Interviewer: What is the target?

Designer: It is a HEAT repeat domain-containing protein from Pseudomonas, possibly just one domain of it. The binder is a helical minibinder of 75 residues.

Interviewer: These are the starting sequences.

Target: MNHEQQDLIIDLVSKKTSKERLVEIFFGGEIPDGYLRRELEVALEIKDSDNVECLLIFGSVFGIAQDCADILCRLLIQDWHTSHENIARELKVFKYPGAVDYLFKAALIHHQYIASDYALGVKCIYALYEIGTDDAREKLQLLMEVDVPEMSELAVRLLNSMKK

Binder: MSIYDKLKEEYLEEIIEAARRIRKQGYDDKKFMAKLYSAVANILDDNGVKASYHDILEVARKVKDIVDKEEEEDQ

Modelled complex:
Amino acid sequence: MNHEQQDLIIDLVSKKTSKERLVEIFFGGEIPDGYLRRELEVALEIKDSDNVECLLIFGSVFGIAQDCADILCRLLIQDWHTSHENIARELKVFKYPGAVDYLFKAALIHHQYIASDYALGVKCIYALYEIGTDDAREKLQLLMEVDVPEMSELAVRLLNSMKK
Amino acid sequence: MSIYDKLKEEYLEEIIEAARRIRKQGYDDKKFMAKLYSAVANILDDNGVKASYHDILEVARKVKDIVDKEEEEDQ
């Protein structure tokens, strides 16, 4: 997504343009298959934090296809952007089993731009719960032991609901 | 009735706090709206509130108005 396109995404969330007008200007018709995945892959390669932010807003408006799940996992563990909570939310919606190891790692990383010690970790724990595989349950058992009550108590509560 | 009018006070308070934190980072109005939009989407999802992008934008806009008014009163 170039700078002119990023400005148009910001205009959309500022009510200065419409969803339909944006698609016409971007593509002259309809969204190409695989557009979002390709743009996220480029943003990862060049470490473009602003483009990740705008692409995720684009995805929230137009939908994020399942083919983005692997790139979102790779972005989740990066240290140069400010979109970690947004990515964890999308991986929760996908219930993507391939995200389990990435979500576990991300739950244990603190980013200075996130004021809370637990906001990302809590989102990762909910995503692991929604995936619900044996590997996800094993990661939740490990997260019961973290020295952050908002995370450890949540992991205990969610694991107890899974045994029913 | 709009989603803003239906929100529990605790969710709205969480969003307002996020908006105050983002405002303190010194972004211009465009960048502030982008970050507030994302914060609203995340907070609504955390609390199990299903919201379209129209819903998220409406909440973000109303919360921006609240924070803007608070800044005027502090001056």
């Amino acid at each position: 997504m170039n700078h002119e396109q990023q400005d148009l995404i910001i205009d959309l969330v500022s009510k200065k343009t419409s969803k339909e007008r944006l698609v016409e200007i971007f593509f002259g018709g309809e969204i190409p298959d695989g557009y979002l995945r390709r743009e996220l892959e480029v943003a990862l390669e060049i470490k473009d934090s602003d483009n990740v932010e705008c692409l995720l807003i684009f995805g929230s408006v137009f939908g994020i296809a399942q083919d983005c799940a692997d790139i979102l996992c790779r972005l989740l563990i990066q240290d140069w952007h400010t979109s970690h909570e947004n990515i964890a939310r999308e991986l929760k919606v996908f219930k993507y089993p391939g995200a389990v190891d990435y979500l576990f790692k991300a739950a244990l990383i603190h980013h200075q731009y996130i004021a809370s010690d637990y906001a990302l970790g809590v989102k990762c724990i909910y995503a692991l719960y929604e995936i619900g595989t044996d590997d996800a349950r094993e990661k939740l058992q490990l997260l019961m032991e973290v020295d952050v009550p908002e995370m450890s108590e949540l992991a205990v509560r969610l694991l107890n609901s899974m045994k029913k | 009735m709009s989603i803003y009018d239906k929100l529990k006070e605790e969710y709205l308070e969480e969003i307002i706090e996020a908006a105050r934190r983002i405002r303190k980072q010194g972004y211009d109005d465009k960048k502030f709206m982008a970050k507030l939009y994302s914060a609203v989407a995340n907070i609504l999802d955390d609390n199990g509130v299903k919201a379209s992008y129209h819903d998220i934008l409406e909440v973000a806009r109303k919360v921006k108005d609240i924070v803007d008014k608070e800044e005027e009163e502090d001056q």

Where is the site?

Designer: It lies mostly on target helices, where hydrophobic Ile10, Val13, Ile57 and Val61 sit among polar residues such as Asp11, Glu53, Asn86 and Arg89. The binder meets it mainly with helices 2 and 3. All structures and outcomes here are computed, and no binder has been made or measured.

Interviewer: What happens with binder lysine 31 to serine and alanine 41 to aspartate?

Designer: In helix 2, Lys31 forms a salt bridge with target Asp50, while Ala41 grazes target Arg89. The variant is predicted to destabilize the complex greatly. Asp41 pairs with Arg89, but the Asp50 bridge goes, as do hydrogen bonds from binder Ser38 and Asn42. The new charge may disrupt that polar network, though neither mutation is isolated.

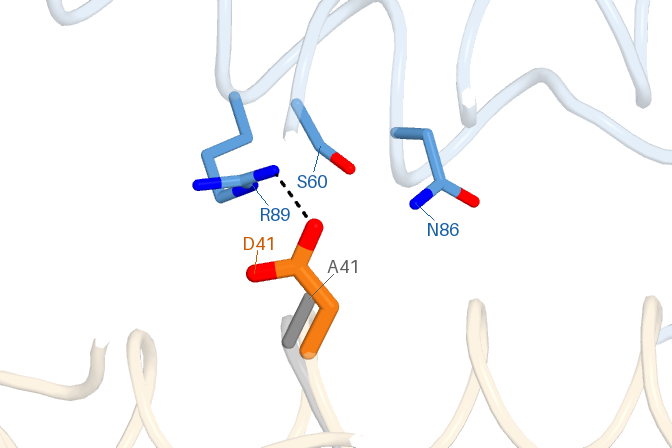
Alanine 41 to aspartate near target Ser60, Asn86 and Arg89, with the old side chain gray, the new one orange and target residues blue. Each close-up shows one of several predicted models, with close polar atoms joined by dashes; the text goes by what most predictions agree on, which may be fewer bonds.

Interviewer: And alanine 34 to leucine?

Designer: Ala34, in helix 2, only brushes target Glu53 and Ile57. The mutation is predicted to improve binding, so this becomes the parent, the design that further mutations build on. Leu34 rests against target Ile10 and Ile57, and binder Met33 now reaches Val13. The added hydrophobic burial probably outweighs a lost bridge from binder Lys30 to Asp11.

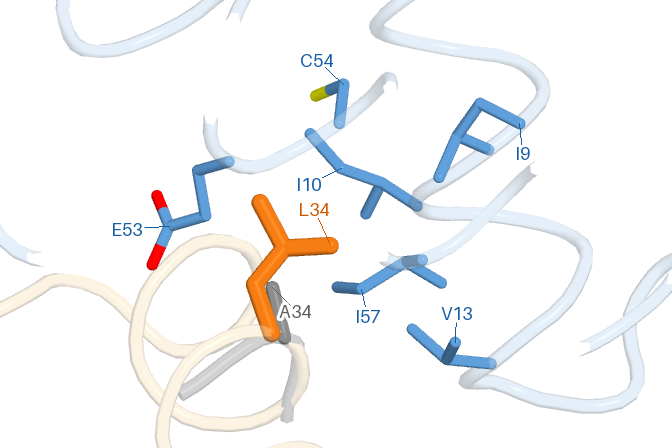
Alanine 34 to leucine, with target Ile10, Val13, Glu53 and Ile57.

Interviewer: What about aspartate 29 to proline with leucine 34 to alanine?

Designer: Asp29, in helix 2, has no lasting target contact, and Leu34 touches target Ile10 and Ile57. The predicted effect is negative. Pro29 makes no steady contact, Ala34 barely reaches the target, and binder Met33 leaves Val13. Undoing the leucine's packing is a likely cause, although proline could contribute.

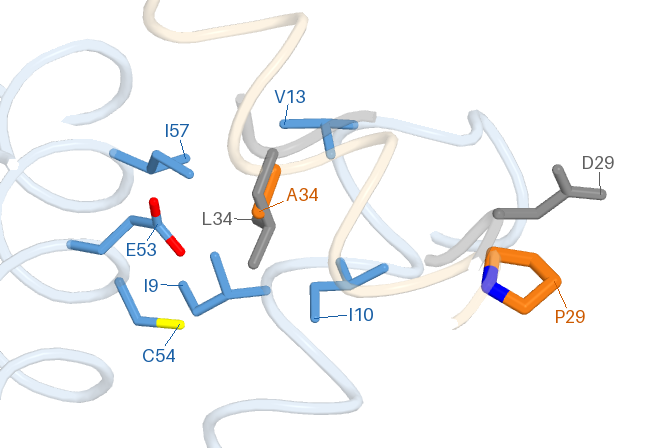
Leucine 34 to alanine and aspartate 29 to proline, with target Ile10, Glu53 and Ile57.

Interviewer: How does lysine 31 to histidine with alanine 41 to glutamine fare?

Designer: Lys31 pairs with target Asp50, and Ala41 lightly touches Arg89. The mutations are predicted to be tolerated, without a gain, so the parent stays. His31 loses the bridge, while Gln41 lies against Arg89 and hydrogen bonds to it. Either these changes offset each other or the bridge matters little.

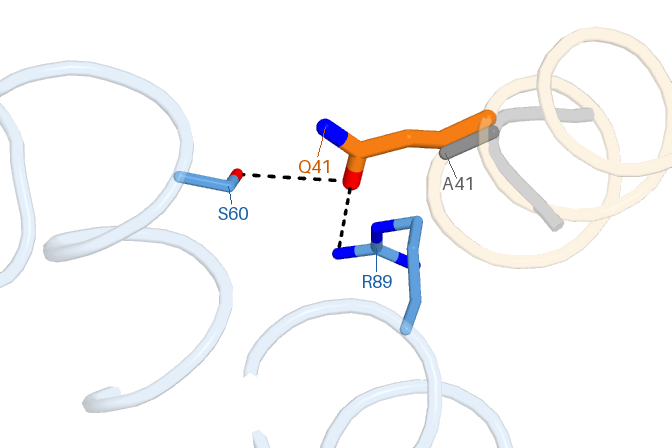
Alanine 41 to glutamine, with target Ser60 and Arg89.

Interviewer: What does lysine 35 to histidine do?

Designer: From helix 2, Lys35 makes a salt bridge with target Glu53 and a hydrogen bond to Thr82. This mutation is expected to reduce affinity sharply. His35 scarcely touches either partner. Shorter and mostly uncharged, histidine probably cannot replace lysine's long reach and positive tip.

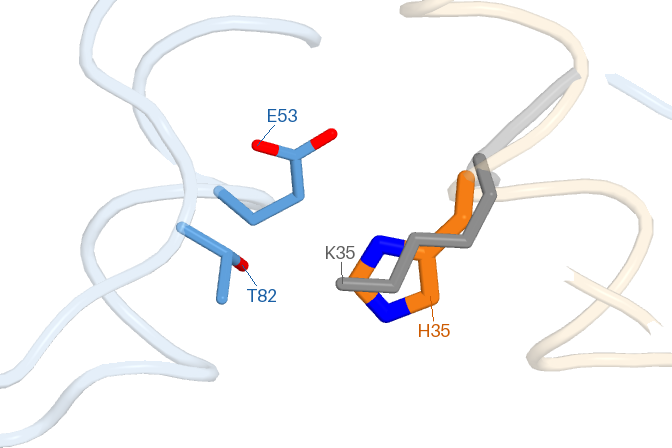
Lysine 35 to histidine, with target Glu53 and Thr82.

Interviewer: And glutamate 17 to alanine?

Designer: Glu17 sits in helix 1 without a steady target contact. Predicted binding is essentially unchanged, and the parent is retained. Ala17 also stays clear of the target, which probably explains it.

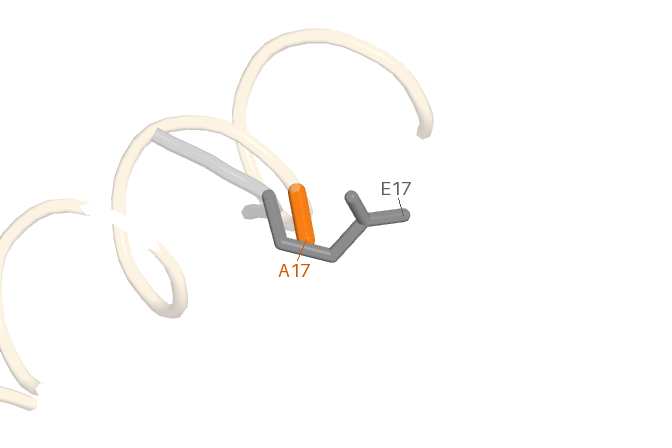
Glutamate 17 to alanine, with no target residue close enough to draw.

Interviewer: What about isoleucine 56 to valine with leucine 57 to alanine?

Designer: Both are in helix 3, where Ile56 has no regular target partner and Leu57 leans on target Val13 and Lys15. Together they are predicted to stabilize the complex, and this is the new parent. Ala57 keeps both contacts, Val56 makes none, and binder Lys30 gains a bridge to Asp7, while Met33 loses Val13 and Tyr37 its bond to Ser60. Smaller side chains may let the helix settle differently, but the contacts offer no clear explanation.

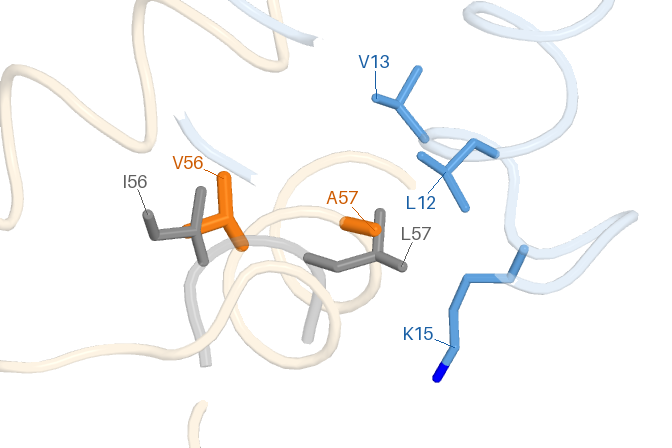
Leucine 57 to alanine and isoleucine 56 to valine, with target Leu12, Val13 and Lys15.

Interviewer: How about tyrosine 53 to threonine?

Designer: The binder's Tyr53, in helix 3, lies across target Leu12, Lys19 and Val61. The mutation is predicted to impair binding. Thr53 retains only Val61, so a small side chain seems unable to cover the patch the ring spans.

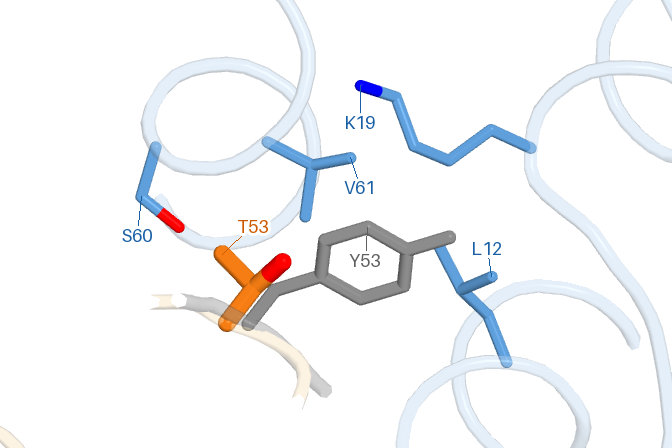
Tyrosine 53 to threonine, with target Leu12, Lys19 and Val61.

Interviewer: And lysine 30 to leucine?

Designer: Lys30, in helix 2, rests on target Asp7 and Ile10 and forms a salt bridge with Asp7. Leucine is predicted to be damaging. It touches His3, Gln6 and Asp7, but gives up Ile10 and the bridge. A purely hydrophobic group probably suits this acidic edge less well.

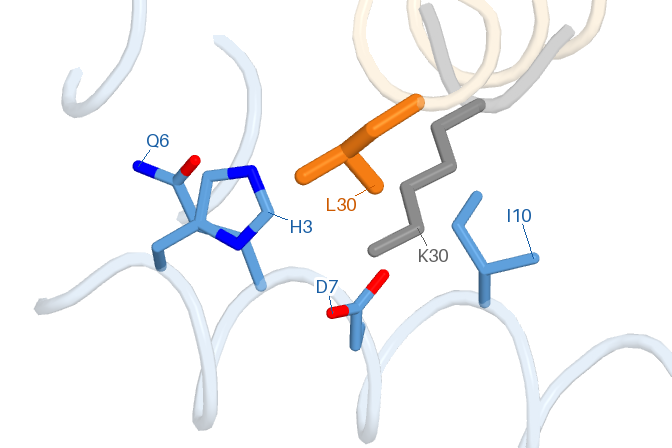
Lysine 30 to leucine, with target His3, Gln6, Asp7 and Ile10.

Interviewer: What follows from lysine 30 to methionine with asparagine 42 to glutamine?

Designer: Lys30 engages target Asp7 and Ile10. Asn42, further along helix 2, touches Glu85 and Lys123 and hydrogen bonds to Asn86 and Arg89. The predicted effect is strongly negative. Met30 keeps only Ile10, Gln42 keeps its packing but loses the hydrogen bonds, and binder Ser38 releases Asn86. Glutamine may be too long for this network, though the missing charge at 30 could share the blame.

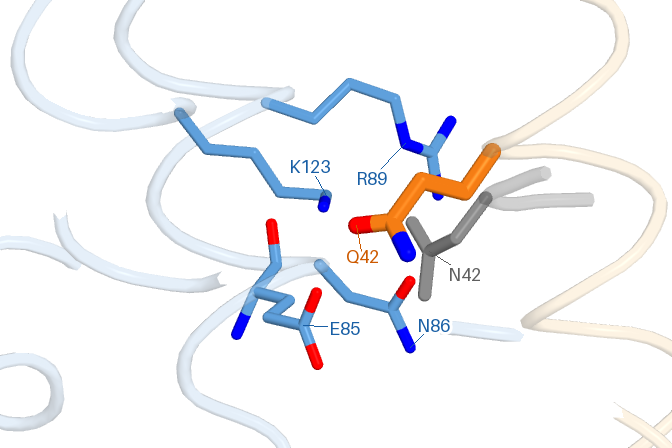
Asparagine 42 to glutamine, with target Glu85, Asn86, Arg89 and Lys123.

Interviewer: What about serine 38 to aspartate with tyrosine 53 to isoleucine?

Designer: Ser38, in helix 2, hydrogen bonds to target Asn86, and Tyr53 covers Leu12, Lys19 and Val61. The variant is predicted to impair binding severely. Asp38 keeps its bond but brings a negative charge close to target Glu53. Ile53 holds only Val61, and binder Asp45 loses its bridge to Lys92. Repulsion and reduced packing may both contribute.

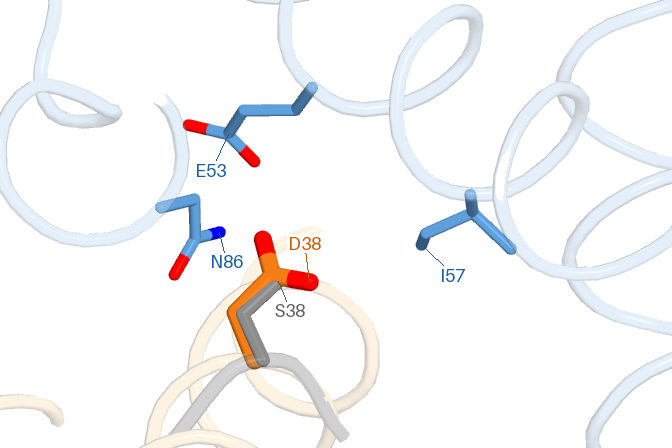
Serine 38 to aspartate, with target Glu53, Ile57 and Asn86.

Interviewer: And leucine 34 to alanine with tyrosine 53 to tryptophan?

Designer: In this parent, Leu34 touches target Ile10, Glu53, Cys54 and Ile57, while Tyr53 meets Leu12, Lys19 and Val61. The pair is expected to enhance affinity and is carried forward. Trp53 keeps the tyrosine's partners and adds Val13. Ala34 retains Ile10 and Glu53, binder Met33 gains Ile10 and Val13, and Lys30 moves its bridge from Asp7 to Asp11. The broader ring is a plausible source of the gain, but it is never changed alone.

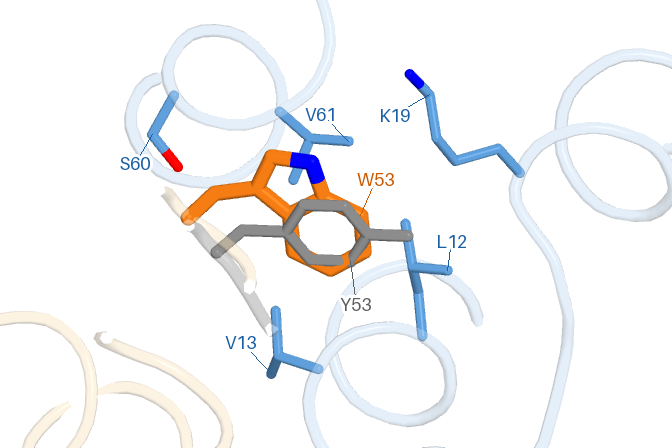
Tyrosine 53 to tryptophan, with target Leu12, Val13, Lys19 and Val61.

Interviewer: What does methionine 33 to phenylalanine do?

Designer: Met33, in helix 2, sits against target Ile10 and Val13. The predicted effect is neutral, so methionine stays. Phe33 keeps those contacts and adds Ser14, while binder Arg61 loses a hydrogen bond to the Val13 backbone. Either hydrophobic side chain appears to serve.

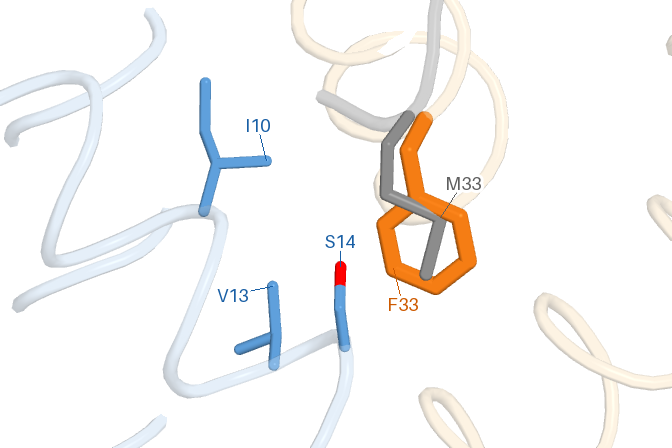
Methionine 33 to phenylalanine, with target Ile10, Val13 and Ser14.

Interviewer: And glutamine 75 to asparagine?

Designer: Gln75 ends the binder chain and has no steady target contact. The swap is predicted to be tolerated, leaving the parent in place. Asn75 also makes no lasting contact, so the interface has little reason to respond.

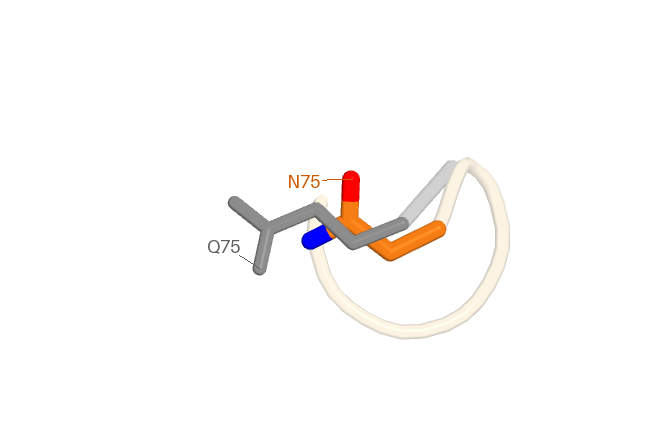
Glutamine 75 to asparagine, with no target residue near enough to show.

Interviewer: How about lysine 31 to tyrosine with alanine 34 to tyrosine?

Designer: Lys31 bridges to target Asp50, and Ala34 touches Ile10 and Glu53. This variant is predicted to destabilize the complex. Tyr31 lies against Asp50 without a charge pair. Tyr34 hydrogen bonds to Asp50 and spreads over Ile10, Glu53, Cys54 and Ile57. The added contacts do not explain the decline, though the lost charge or the burial of acidic groups under the rings might.

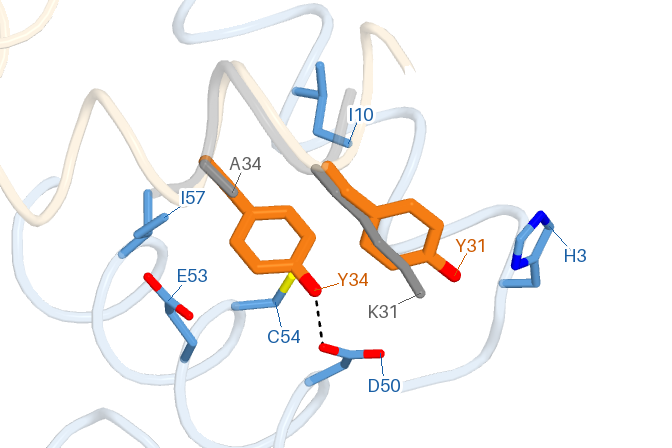
Alanine 34 to tyrosine and lysine 31 to tyrosine, with target Ile10, Asp50, Glu53, Cys54 and Ile57.

Interviewer: What about lysine 30 to arginine with alanine 34 to leucine?

Designer: Lys30 touches target Asp7 and Ile10 and pairs with Asp11, while Ala34 meets Ile10 and Glu53. The mutations are expected to reduce affinity. Arg30 bridges to both aspartates but approaches the positive target Lys16. Leu34 adds Ile57, yet binder Met33 loses Ile10, and Arg61 loses its hold on Ser14 and the Val13 backbone. Arginine may be at fault, or leucine's earlier benefit may depend on the surrounding residues.

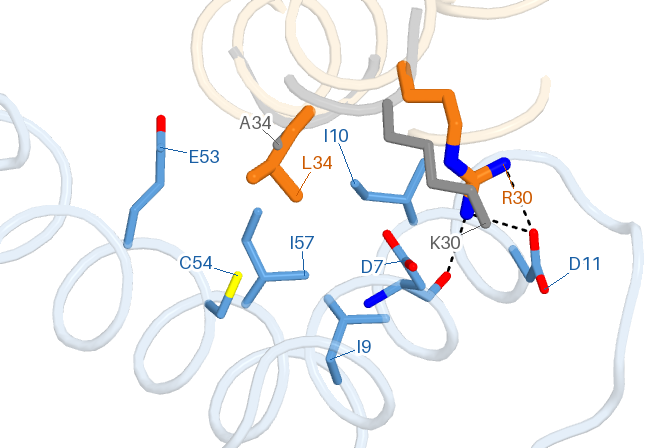
Lysine 30 to arginine and alanine 34 to leucine, with target Asp7, Ile10, Asp11, Glu53 and Ile57.

Interviewer: Which design comes out best overall?

Designer: It is the one carrying tyrosine 53 to tryptophan, isoleucine 56 to valine and leucine 57 to alanine, with position 34 back at alanine. It is predicted to bind far better than the start, and its modelled interface is confident.

Final binder: MSIYDKLKEEYLEEIIEAARRIRKQGYDDKKFMAKLYSAVANILDDNGVKASWHDVAEVARKVKDIVDKEEEEDQ

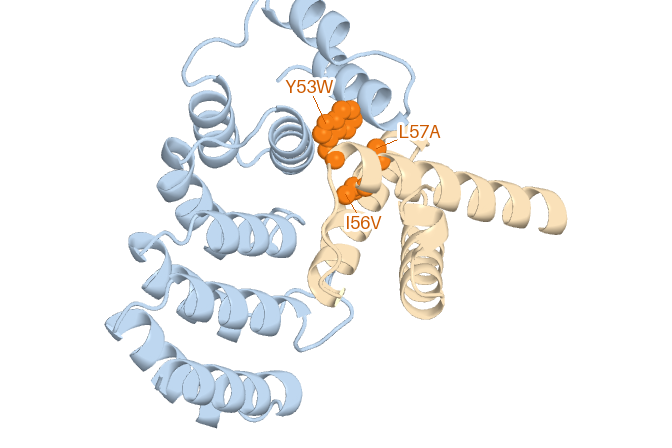
The whole final complex, with the target pale blue, the binder pale orange and side chains that differ from the start as orange spheres.

Interviewer: So what does this target want from a binder?

Designer: The predictions favor hydrophobic cover with well-matched polar groups around it. On helix 3, that means a large aromatic at 53 over target Leu12, Val13, Lys19 and Val61, while alanine suffices at 57. On helix 2, methionine or phenylalanine at 33 covers target Ile10 and Val13, and Tyr37 lies on Val13 and Ile57. Position 34 takes alanine or leucine, depending on the rest of the design.

They also favor lysine at 35 for target Glu53 and Thr82, and at 30 for Asp7 or Asp11, while Lys31 looks more replaceable. Short, neutral Ser38 and Asn42 suit target Asn86 and Arg89. Binder Asp45 and Asp46 pair with target Lys92 and Lys123, though neither is varied.

The predictions argue against removing the charge at 30 or 35 and against shrinking 53. With less certainty, since these come in pairs of mutations, they disfavor aspartate at 38 or 41, glutamine at 42, arginine at 30 and tyrosines at 31 and 34.